# Designing a minibinder for YPTS_1566

The target is UPF0319 protein YPTS_1566 from Yersinia pseudotuberculosis serotype IB.

Target sequence: MTLKLTPEIDLLVVDGKNMSGSLLKGADSLELNSGMHQILFKVIKPLPTDPLVLYSSPPLIVVFNAHNTRSVAIKLPVINTLRDGHQFSKNPLYQLIGDNGHPLSVRHDVLRQDHLNNSTTLETVMAAYNVGKYNASVPAFAAIPPSPVSAVPGTTIPVAGVNTPHKTASLQGENVTEQMLQYWFLQANPETQKRFLIWAKKQPIH

Starting binder sequence: SLTPEEREERANAVLEAMRAARRIDAIFESGDDSEETRAKLREYMIALMEANIKIIRLLERARRRQ

In silico complex, binder last:
């Protein structure tokens, strides 16, 4: 079964597996087995406003059964204004459409702040969600890797970034062109960065 | 100022750029250094540049119209 994806759909977790670091995260489609699936995703859309605004939905959970369909697509309402985005965030009305053009029966929910823990992975968050008997919970995806070491009482969870750079590689640009330039510069090795800076200083400013 | 059509054009090109950037981020986060992944990285870098060029050309066209 093919899950069809549009660019505004940002996949986060599929069937309890984090999409971070997966080459499938930006794919146009995802191949899934037949049967029940659970997807955590966000809707991220640049709006045709002046100035341009980037809308981002809360994380959305949908559960569907891929029975007797060769493909599924996520059909979003039109989101063109900030008001549209606000309305979608408060009441996310979307459909999953099968290959016959008809909506699938789904269970859906919004992943709220009270489901989040700043020190846990999205996999752990979804596993906890699936134990909790919420509207879109799937107990089969509640598996948590066994922890052979019990949680030690009084264990101070290290602040994320104490021994990991707490450097959000956040893009600081005022516009997309600036953000893209910053992105590529940050990916380059130090030698390339140095050469680029020398080249850039020689360029005329328009 | 941009026309409504130009604002939509810009929004679509930004969305293309965001998808390319997301794919590039996924490659770096994966740590995969295979030849296949390097070819995909080049493809996504080109897609990002093309989307960027569309935005630049649109803004230049609008500036000339003033």
């Amino acid at each position: 079964m093919t899950l069809k994806l549009t660019p505004e759909i940002d996949l986060l977790v599929v069937d309890g597996k984090n999409m971070s670091g997966s080459l499938l995260k930006g794919a146009d489609s995802l191949e899934l087995n037949s049967g029940m699936h659970q997807i955590l995703f966000k809707v991220i859309k640049p709006l045709p406003t002046d100035p341009l605004v980037l809308y981002s939905s809360p994380p959305l959970i949908v559960v569907f059964n891929a029975h007797n369909t060769r493909s599924v697509a996520i059909k979003l309402p039109v989101i063109n204004t900030l008001r549209d985005g606000h309305q979608f965030s408060k009441n996310p009305l979307y459909q999953l459409i099968g290959d016959n053009g008809h909506p699938l029966s789904v269970r859906h929910d919004v992943l709220r702040q009270d489901h989040l823990n700043n020190s846990t992975t999205l996999e752990t968050v979804m596993a906890a969600y699936n134990v909790g008997k919420y509207n879109a919970s799937v107990p089969a995806f509640a598996a948590i890797p066994p922890s052979p070491v019990s949680a030690v009482p009084g264990t101070t969870i290290p602040v994320a970034g104490v021994n990991t750079p707490h450097k959000t590689a956040s893009l600081q640009g005022e516009n997309v062109t600036e953000q893209m330039l910053q992105y590529w510069f940050l990916q380059a090795n130090p030698e390339t960065q140095k050469r680029f800076l020398i080249w850039a200083k020689k360029q005329p400013i328009h | 100022s941009l026309t409504p059509e130009e604002r939509e054009e810009r929004a679509n090109a930004v969305l293309e750029a965001m998808r390319a950037a997301r794919r590039i981020d996924a490659i770096f986060e994966s740590g995969d250094d295979s030849e296949e992944t390097r070819a995909k990285l080049r493809e996504y870098m080109i897609a990002l540049m093309e989307a960027n060029i569309k935005i630049i050309r649109l803004l230049e066209r609008a500036r000339r119209r003033q």

All structures and binding effects here are computational predictions, with nothing measured experimentally.

## The first helix and the target's loops

Problem 1: Binder Leu15 rests against target Pro7, Glu8 and Pro46, Met18 against target Ile44, Pro46 and Leu54, and Ala26 grazes the loop around target Leu23. What do p.Leu15Gln, p.Met18Ile and p.Ala26Gly do?

Solution: The design ranks better and becomes the parent sequence. In a shifted pose, Gln15 keeps leucine's contacts and adds hydrogen bonds to the backbone of target Pro7 and Ile44, while Ile18 retains only Pro46. An amide plausibly suits this exposed backbone, though the replacements share the credit.

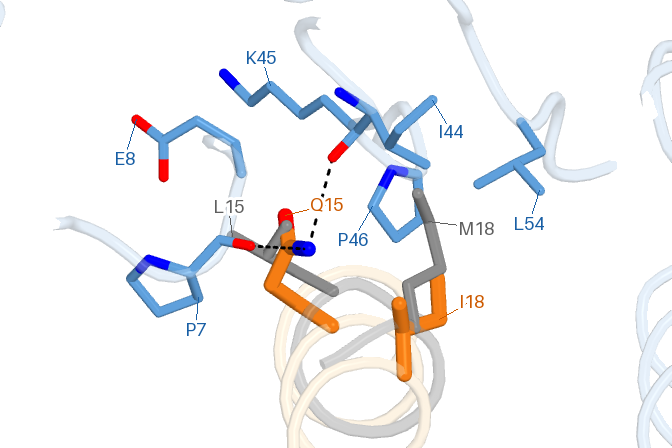
Replacements p.Leu15Gln and p.Met18Ile beside target Pro7, Ile44 and Pro46, with old side chains gray, new ones orange and target residues blue. These views use one predicted model apiece and draw its polar contacts as dashes; some don't hold up in repeat predictions, and the text doesn't count them.

Problem 2: Binder Gln15 now bonds to target backbone, Asp25 grazes target Lys25, and Leu48 meets target Trp184. How do p.Gln15Leu, p.Asp25Ser and p.Leu48Phe fare?

Solution: The ranking hardly moves, and the parent sequence stays. Leu15 keeps the packing without the hydrogen bonds, and Phe48 still meets target Trp184. Those bonds may be worth little, or other changes may compensate.

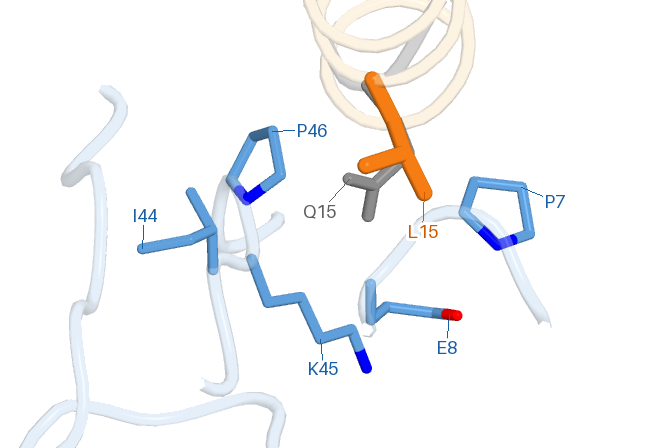
Replacement p.Gln15Leu beside target Pro7, Glu8 and Pro46.

Problem 3: Binder Ala17 grazes target Met180, Glu29 hydrogen-bonds to target Ser20 and Gly21 and pairs with Lys25, and binder Asp32 touches target Leu23. What follows from p.Ala17Trp, p.Glu29His and p.Asp32Phe?

Solution: This step scores below the parent sequence. Trp17 reaches target Met180, Tyr183 and Trp184, His29 turns toward target Thr155 and Ile157, and Phe32 finds no steady partner. The new packing may not repay the lost salt bridge and an unpartnered hydrophobic ring.

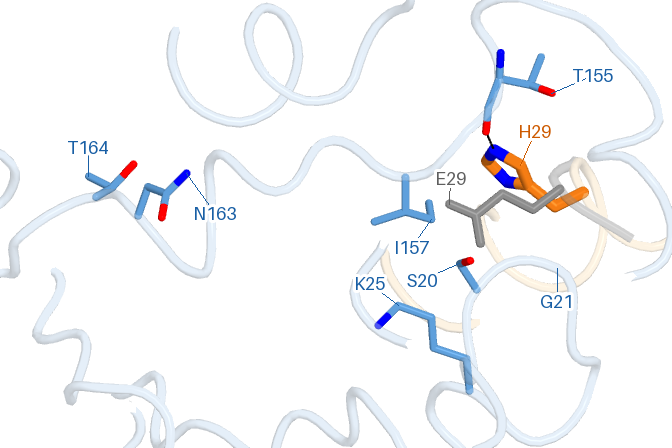
Replacement p.Glu29His with target Ser20, Gly21, Lys25 and Thr155.

Problem 4: Binder Arg22 bonds to target Pro7's backbone and pairs with Asp10. Binder Ile27 grazes target Leu23, Glu29 holds its polar contacts, and Lys40 has no steady partner. What about p.Arg22Trp, p.Ile27Ala, p.Glu29Gln and p.Lys40Leu?

Solution: The calculation slightly favors them, and all are carried forward. Trp22 lies against target Ile9, Asp10, Lys25 and Ile44, while the other new residues make little or no contact. Covering this partly hydrophobic patch may offset the lost salt bridges, although tryptophan's effect is not isolated.

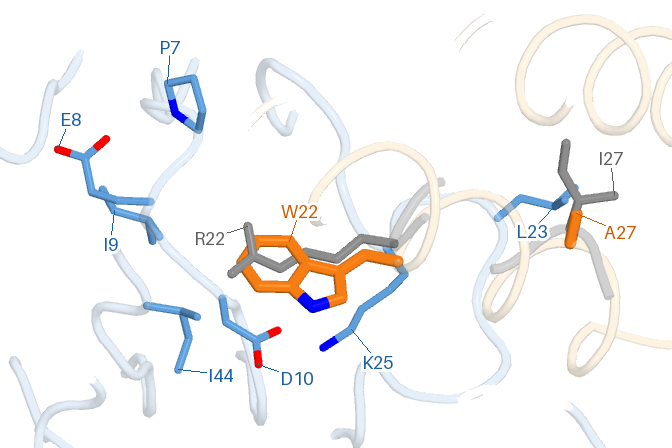
Replacements p.Arg22Trp and p.Ile27Ala with target Ile9, Asp10, Leu23 and Ile44.

## The surface around target Pro46

Problem 5: Binder Ile18 touches target Pro46, Leu54 and Tyr183, Gln29 skims target Gly21, and binder Ala13 and Glu43 lack steady contacts. Where do p.Ala13Leu, p.Ile18Met, p.Gln29Ala and p.Glu43Ser land?

Solution: They rank about level and are not kept. Met18 adds target Ile44 and Val162, but binder Trp22 loses target Ile9 and Lys25, possibly an even trade.

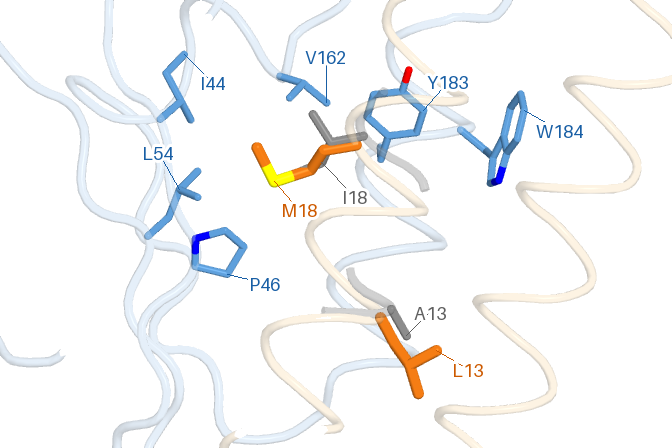
Replacements p.Ile18Met and p.Ala13Leu with target Ile44, Pro46 and Leu54.

Problem 6: Binder Ser1 brushes target Asp50, Arg7 lines target Pro48 to Asp50, and Val14 sits against target Pro46, Leu52 and Met180. What happens with p.Ser1Tyr, p.Arg7Trp and p.Val14His?

Solution: The design ranks far worse. Tyr1 has no steady contact, Trp7 lines the same loop, and His14 adds a hydrogen bond to target Tyr183. Polar histidine on a hydrophobic patch, or lost positive charge near target Asp50, could be responsible.

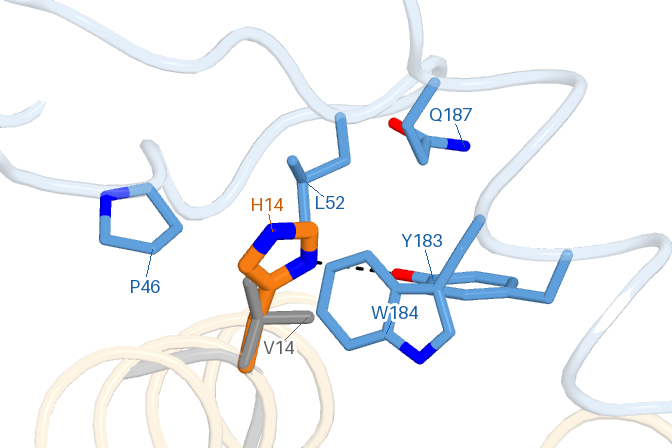
Replacement p.Val14His near target Pro46, Leu52 and Tyr183, with the old binder laid onto the new pose.

## Around target Pro7, Asp10 and Asp28

Problem 7: Binder Gln15 bonds to target backbone, Trp22 covers target Ile9 and Ile44, Arg23 bonds to target Gly26 and Asp28, and Asp25 skims target Ser20. How do p.Gln15Leu, p.Trp22Arg, p.Arg23Lys and p.Asp25Ser compare?

Solution: They are predicted to destabilize the complex. Arg22 regains its salt bridge to target Asp10 but leaves the isoleucines, while Leu15 and Lys23 lack their predecessors' polar bonds. Any of these losses could contribute.

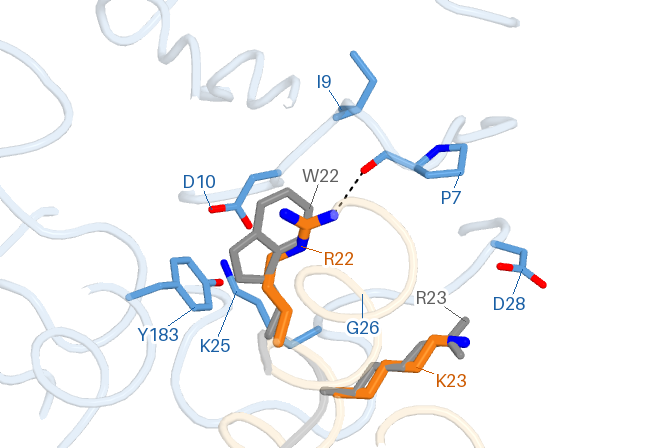
Replacements p.Trp22Arg and p.Arg23Lys with target Asp10, Gly26 and Asp28.

Problem 8: Binder Gln15 and Arg23 hold those same bonds, Glu5 has no steady partner, and Leu48 meets target Trp184. What comes of p.Glu5Ala, p.Gln15Leu, p.Arg23Lys and p.Leu48Tyr?

Solution: The result is roughly a tie, leaving the parent sequence in place. The pose shifts, Leu15 and Lys23 give up the polar bonds, and Tyr48 touches target Tyr183 and bonds to Gln179's backbone. The lost bonds seem dispensable or replaceable here.

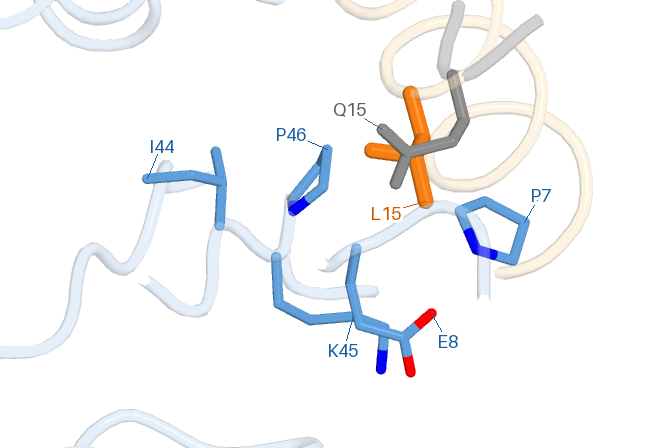
Replacement p.Gln15Leu with target Pro7, Ile44 and Pro46.

Problem 9: Binder Trp22 covers target Ile9 and Ile44, flanked by the bonds of binder Gln15 and Arg23. What do p.Gln15Leu, p.Trp22Arg and p.Arg23Lys do by themselves?

Solution: This combination ranks worse. Lys23 keeps the salt bridge to target Asp28 this time, and Arg22 pairs with target Asp10. Since step 8 tolerates the other two replacements, losing tryptophan is the likeliest cost.

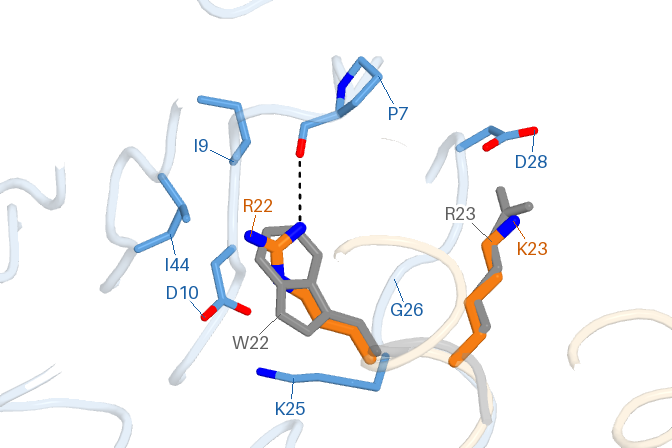
Replacements p.Trp22Arg and p.Arg23Lys with target Ile9, Asp10, Asp28 and Ile44.

## Along the first helix's binding face

Problem 10: Binder Ala11 touches target Pro48, Ile18 meets target Pro46, Leu54 and Tyr183, and Trp22 covers the target's isoleucines. What is the effect of p.Ala11Phe, p.Ile18Phe and p.Trp22Arg?

Solution: The calculation strongly disfavors them. No reliable pose emerges, so contacts cannot explain why, though the new rings might crowd the helix face.

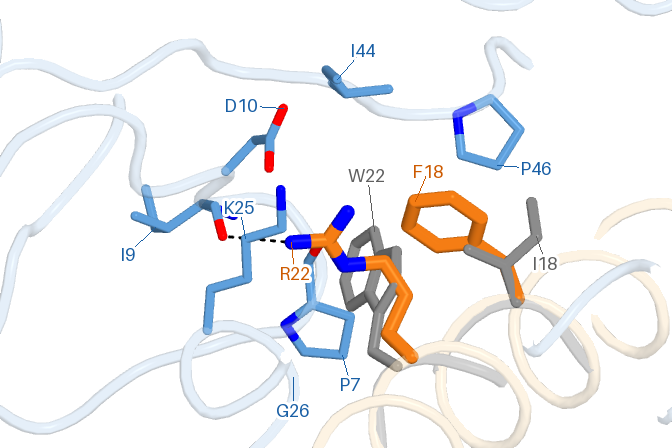
Replacements p.Trp22Arg and p.Ile18Phe near target Asp10, Ile44 and Pro46, with the old binder laid onto the new pose.

Problem 11: Binder Glu8 touches target Pro48, Arg10 bonds to target Thr49's backbone and touches Leu52, and Gln15 bridges target Pro7 and Ile44. How do p.Glu8Tyr, p.Arg10Trp and p.Gln15Ile fare?

Solution: They score far below the parent sequence. Trp10 and Ile15 both meet target Pro46 but make no hydrogen bonds. The pose shifts and binder Ala11, Val14 and Ile18 each lose packing, suggesting a poorly seated helix.

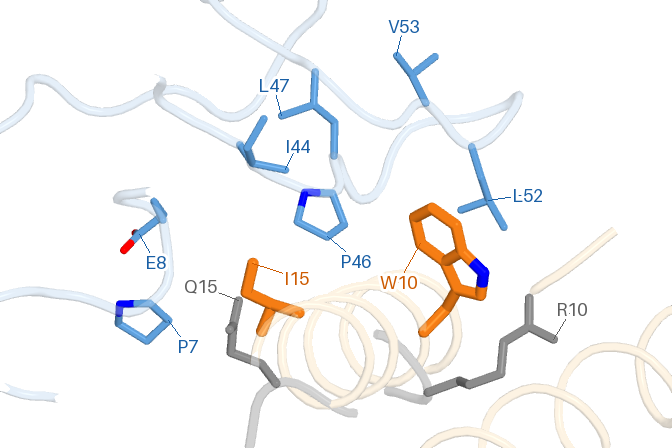
Replacements p.Gln15Ile and p.Arg10Trp with target Pro7, Pro46 and Leu52.

Problem 12: Binder Arg7, Arg10 and Ala11 hold the target loop from Pro48 to Leu52, while Ala17 skims target Trp184. What about p.Arg7Thr, p.Arg10Val, p.Ala11Met and p.Ala17Tyr?

Solution: This step is predicted to destabilize the complex greatly. Met11 meets target Pro46, Pro48 and Leu52, and Tyr17 meets target Met180 and Trp184, but Thr7 and Val10 scarcely reach the loop. The added packing apparently cannot replace the long arginines.

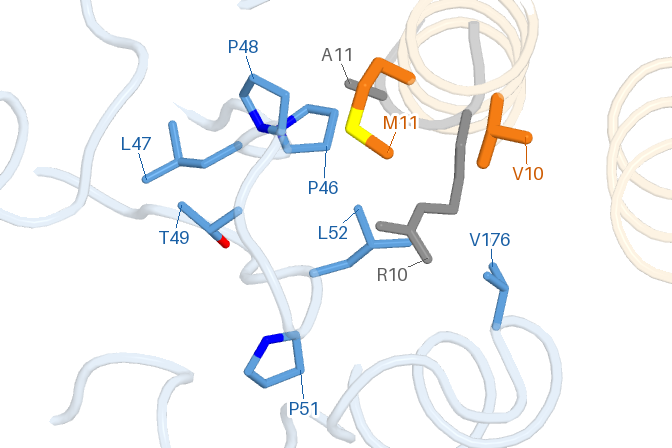
Replacements p.Ala11Met and p.Arg10Val with target Pro48, Thr49 and Leu52.

Problem 13: Binder Arg10 and Gln15 bond to target backbone, while Arg19 and Arg23 form salt bridges with target Asp28. Where do p.Arg10Met, p.Gln15Tyr, p.Arg19Phe and p.Arg23His lead?

Solution: The design ranks far worse. It cannot be placed reliably on the target, so blaming the lost charges and hydrogen bonds is only an inference.

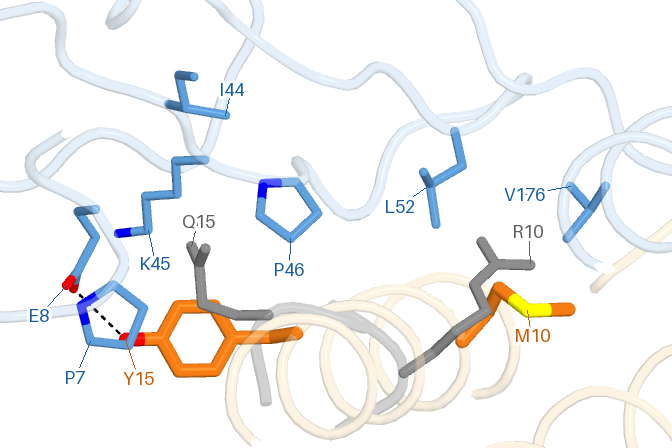
Replacements p.Gln15Tyr and p.Arg10Met with target Pro7, Pro46 and Leu52.

## Target Trp184 and the neighboring helix faces

Problem 14: On the binder's second helix, Leu48 meets target Trp184, while binder Phe28 and Leu58 have no steady target contact. What do p.Phe28Leu, p.Leu48Tyr and p.Leu58Val do?

Solution: They are predicted to stabilize the complex and join the parent sequence. Tyr48 only brushes target Met180 and Trp184, and Leu28 and Val58 remain unpartnered. Elsewhere, binder Leu2's backbone bonds to target Asp50 and Trp22 gains target Gly26. The replaced residues' contacts do not explain the gain, which may be indirect.

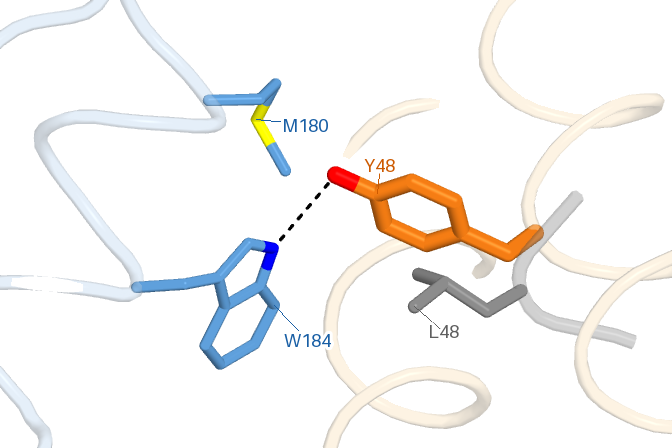
Replacement p.Leu48Tyr beside target Met180 and Trp184.

Problem 15: Binder Gln15 bonds to target backbone, Ile18 touches target Pro46, and Trp22 now contacts target Ile9, Asp10, Gly26, Ile44 and Trp184. How do p.Gln15Leu, p.Ile18Met and p.Trp22Arg compare?

Solution: These reversions score below the parent sequence. In a shifted pose, Met18 adds target Ile44 and Leu54, and Arg22 pairs with target Asp10. Neither seems to repay the loss of the ring and glutamine's bonds.

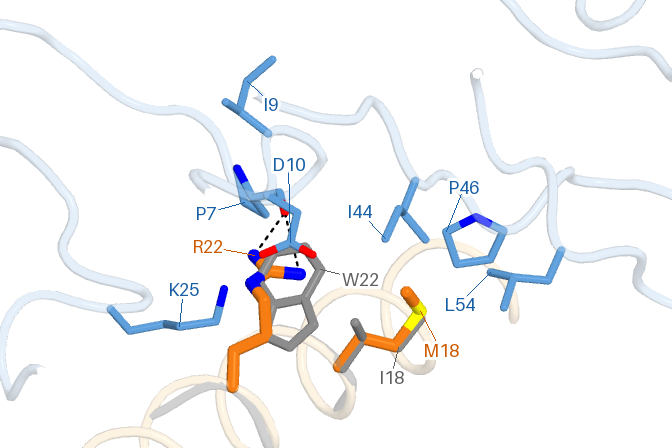
Replacements p.Trp22Arg and p.Ile18Met near target Asp10, Ile44 and Leu54, with the old binder laid onto the new pose.

Problem 16: Binder Ser1 grazes target Asp50, Ala21 touches target Trp184, and binder Gln15 and Trp22 sit as before. What follows from p.Ser1Gly, p.Gln15Leu, p.Ala21Glu and p.Trp22Arg?

Solution: The ranking is essentially unchanged, so the parent sequence stays. The pose shifts, Glu21 hydrogen-bonds to target Lys167 and Thr168, and Arg22 bonds to target Pro7, Ile9 and Asp10. These polar links may compensate for the missing tryptophan.

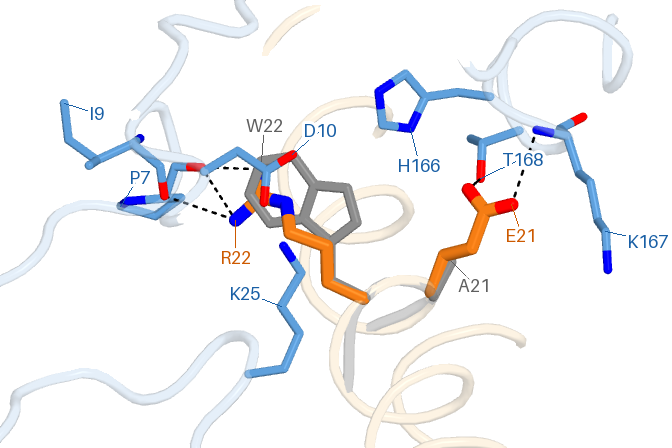
Replacements p.Trp22Arg and p.Ala21Glu near target Asp10, Lys167 and Thr168, with the old binder laid onto the new pose.

Problem 17: Binder Ser1, Gln15 and Trp22 start from those same contacts, and Asp25 has no steady partner. What about p.Ser1Gly, p.Gln15Met, p.Trp22Arg and p.Asp25Ser?

Solution: This step is slightly disfavored. Met15 keeps glutamine's packing without its hydrogen bonds, Arg22 pairs with target Asp10, and binder Leu2 loses its bond to target Asp50. A new salt bridge from binder Arg7 to that aspartate may soften the losses.

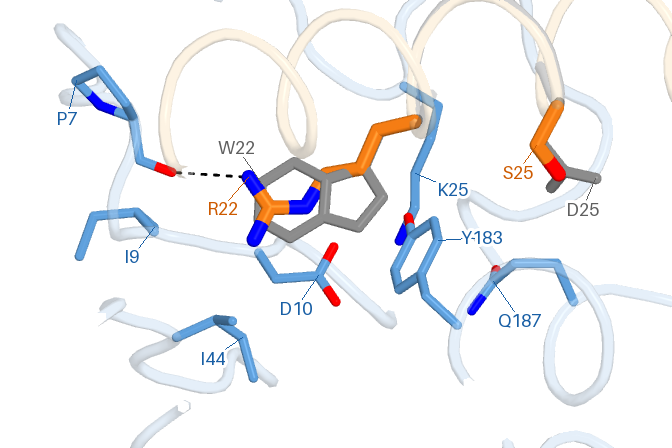
Replacements p.Trp22Arg and p.Asp25Ser with target Asp10, Tyr183 and Gln187.

Problem 18: Binder Ile18 touches target Pro46, Trp22 covers the target's isoleucines, Arg23 bonds to target Gly26 and Asp28, and Tyr48 brushes target Trp184. How do p.Ile18Pro, p.Trp22Arg, p.Arg23Lys and p.Tyr48Phe fare?

Solution: They rank far worse, and no dependable pose is found. Proline is a reasonable suspect because it lacks the backbone hydrogen needed in mid-helix.

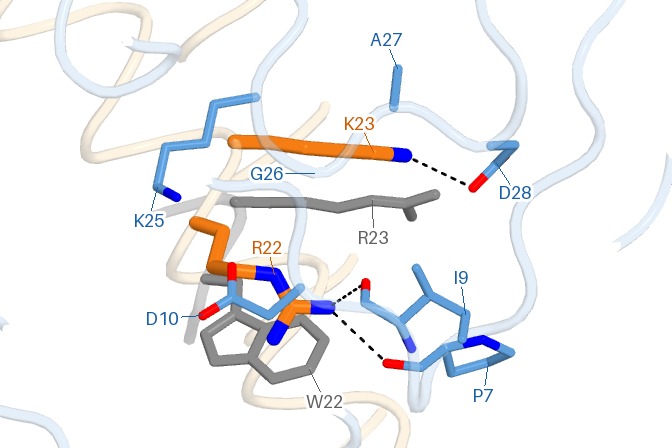
Replacements p.Trp22Arg and p.Arg23Lys with target Asp10, Gly26 and Asp28.

## What this target wants from a binder

The best design comes from step 14 and also carries the replacements of steps 1 and 4. It ranks far better than the start, with a confidently predicted interface.

Final binder sequence: SLTPEEREERANAVQEAIRAAWRIDGALQSGDDSEETRALLREYMIAYMEANIKIIRVLERARRRQ

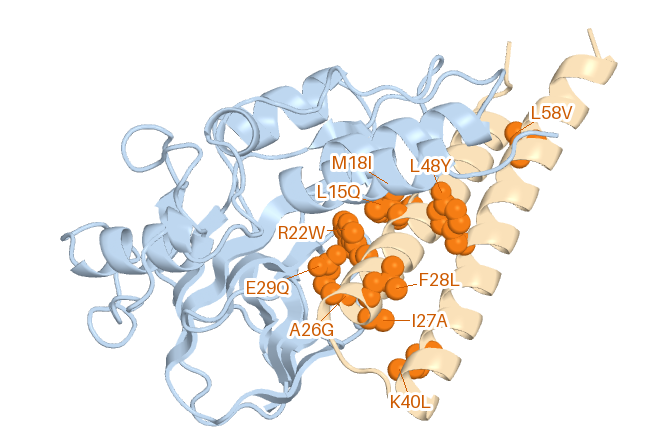
The whole final complex, with the target pale blue, the binder pale orange and side chains that differ from the start as orange spheres.

The predictions favor an interface carried by the binder's first helix. Long, positive Arg7 and Arg10 hold the target's Pro48 to Leu52 loop, while Arg19 and Arg23 pair with target Asp28. Between them, nonpolar Ala11, Val14 and Ile18 fit around target Pro46, with methionine apparently tolerated at binder position 18. Binder Gln15 satisfies target backbone, though some designs with leucine there rank about equally. At binder position 22, tryptophan over target Ile9 and Ile44 is generally favored over arginine.

The calculations disfavor combinations that strip the arginines at binder positions 7 and 10, enlarge position 11, put histidine at 14, or place phenylalanine or proline at 18. Because these replacements come in groups, each warning is an inference about the individual position.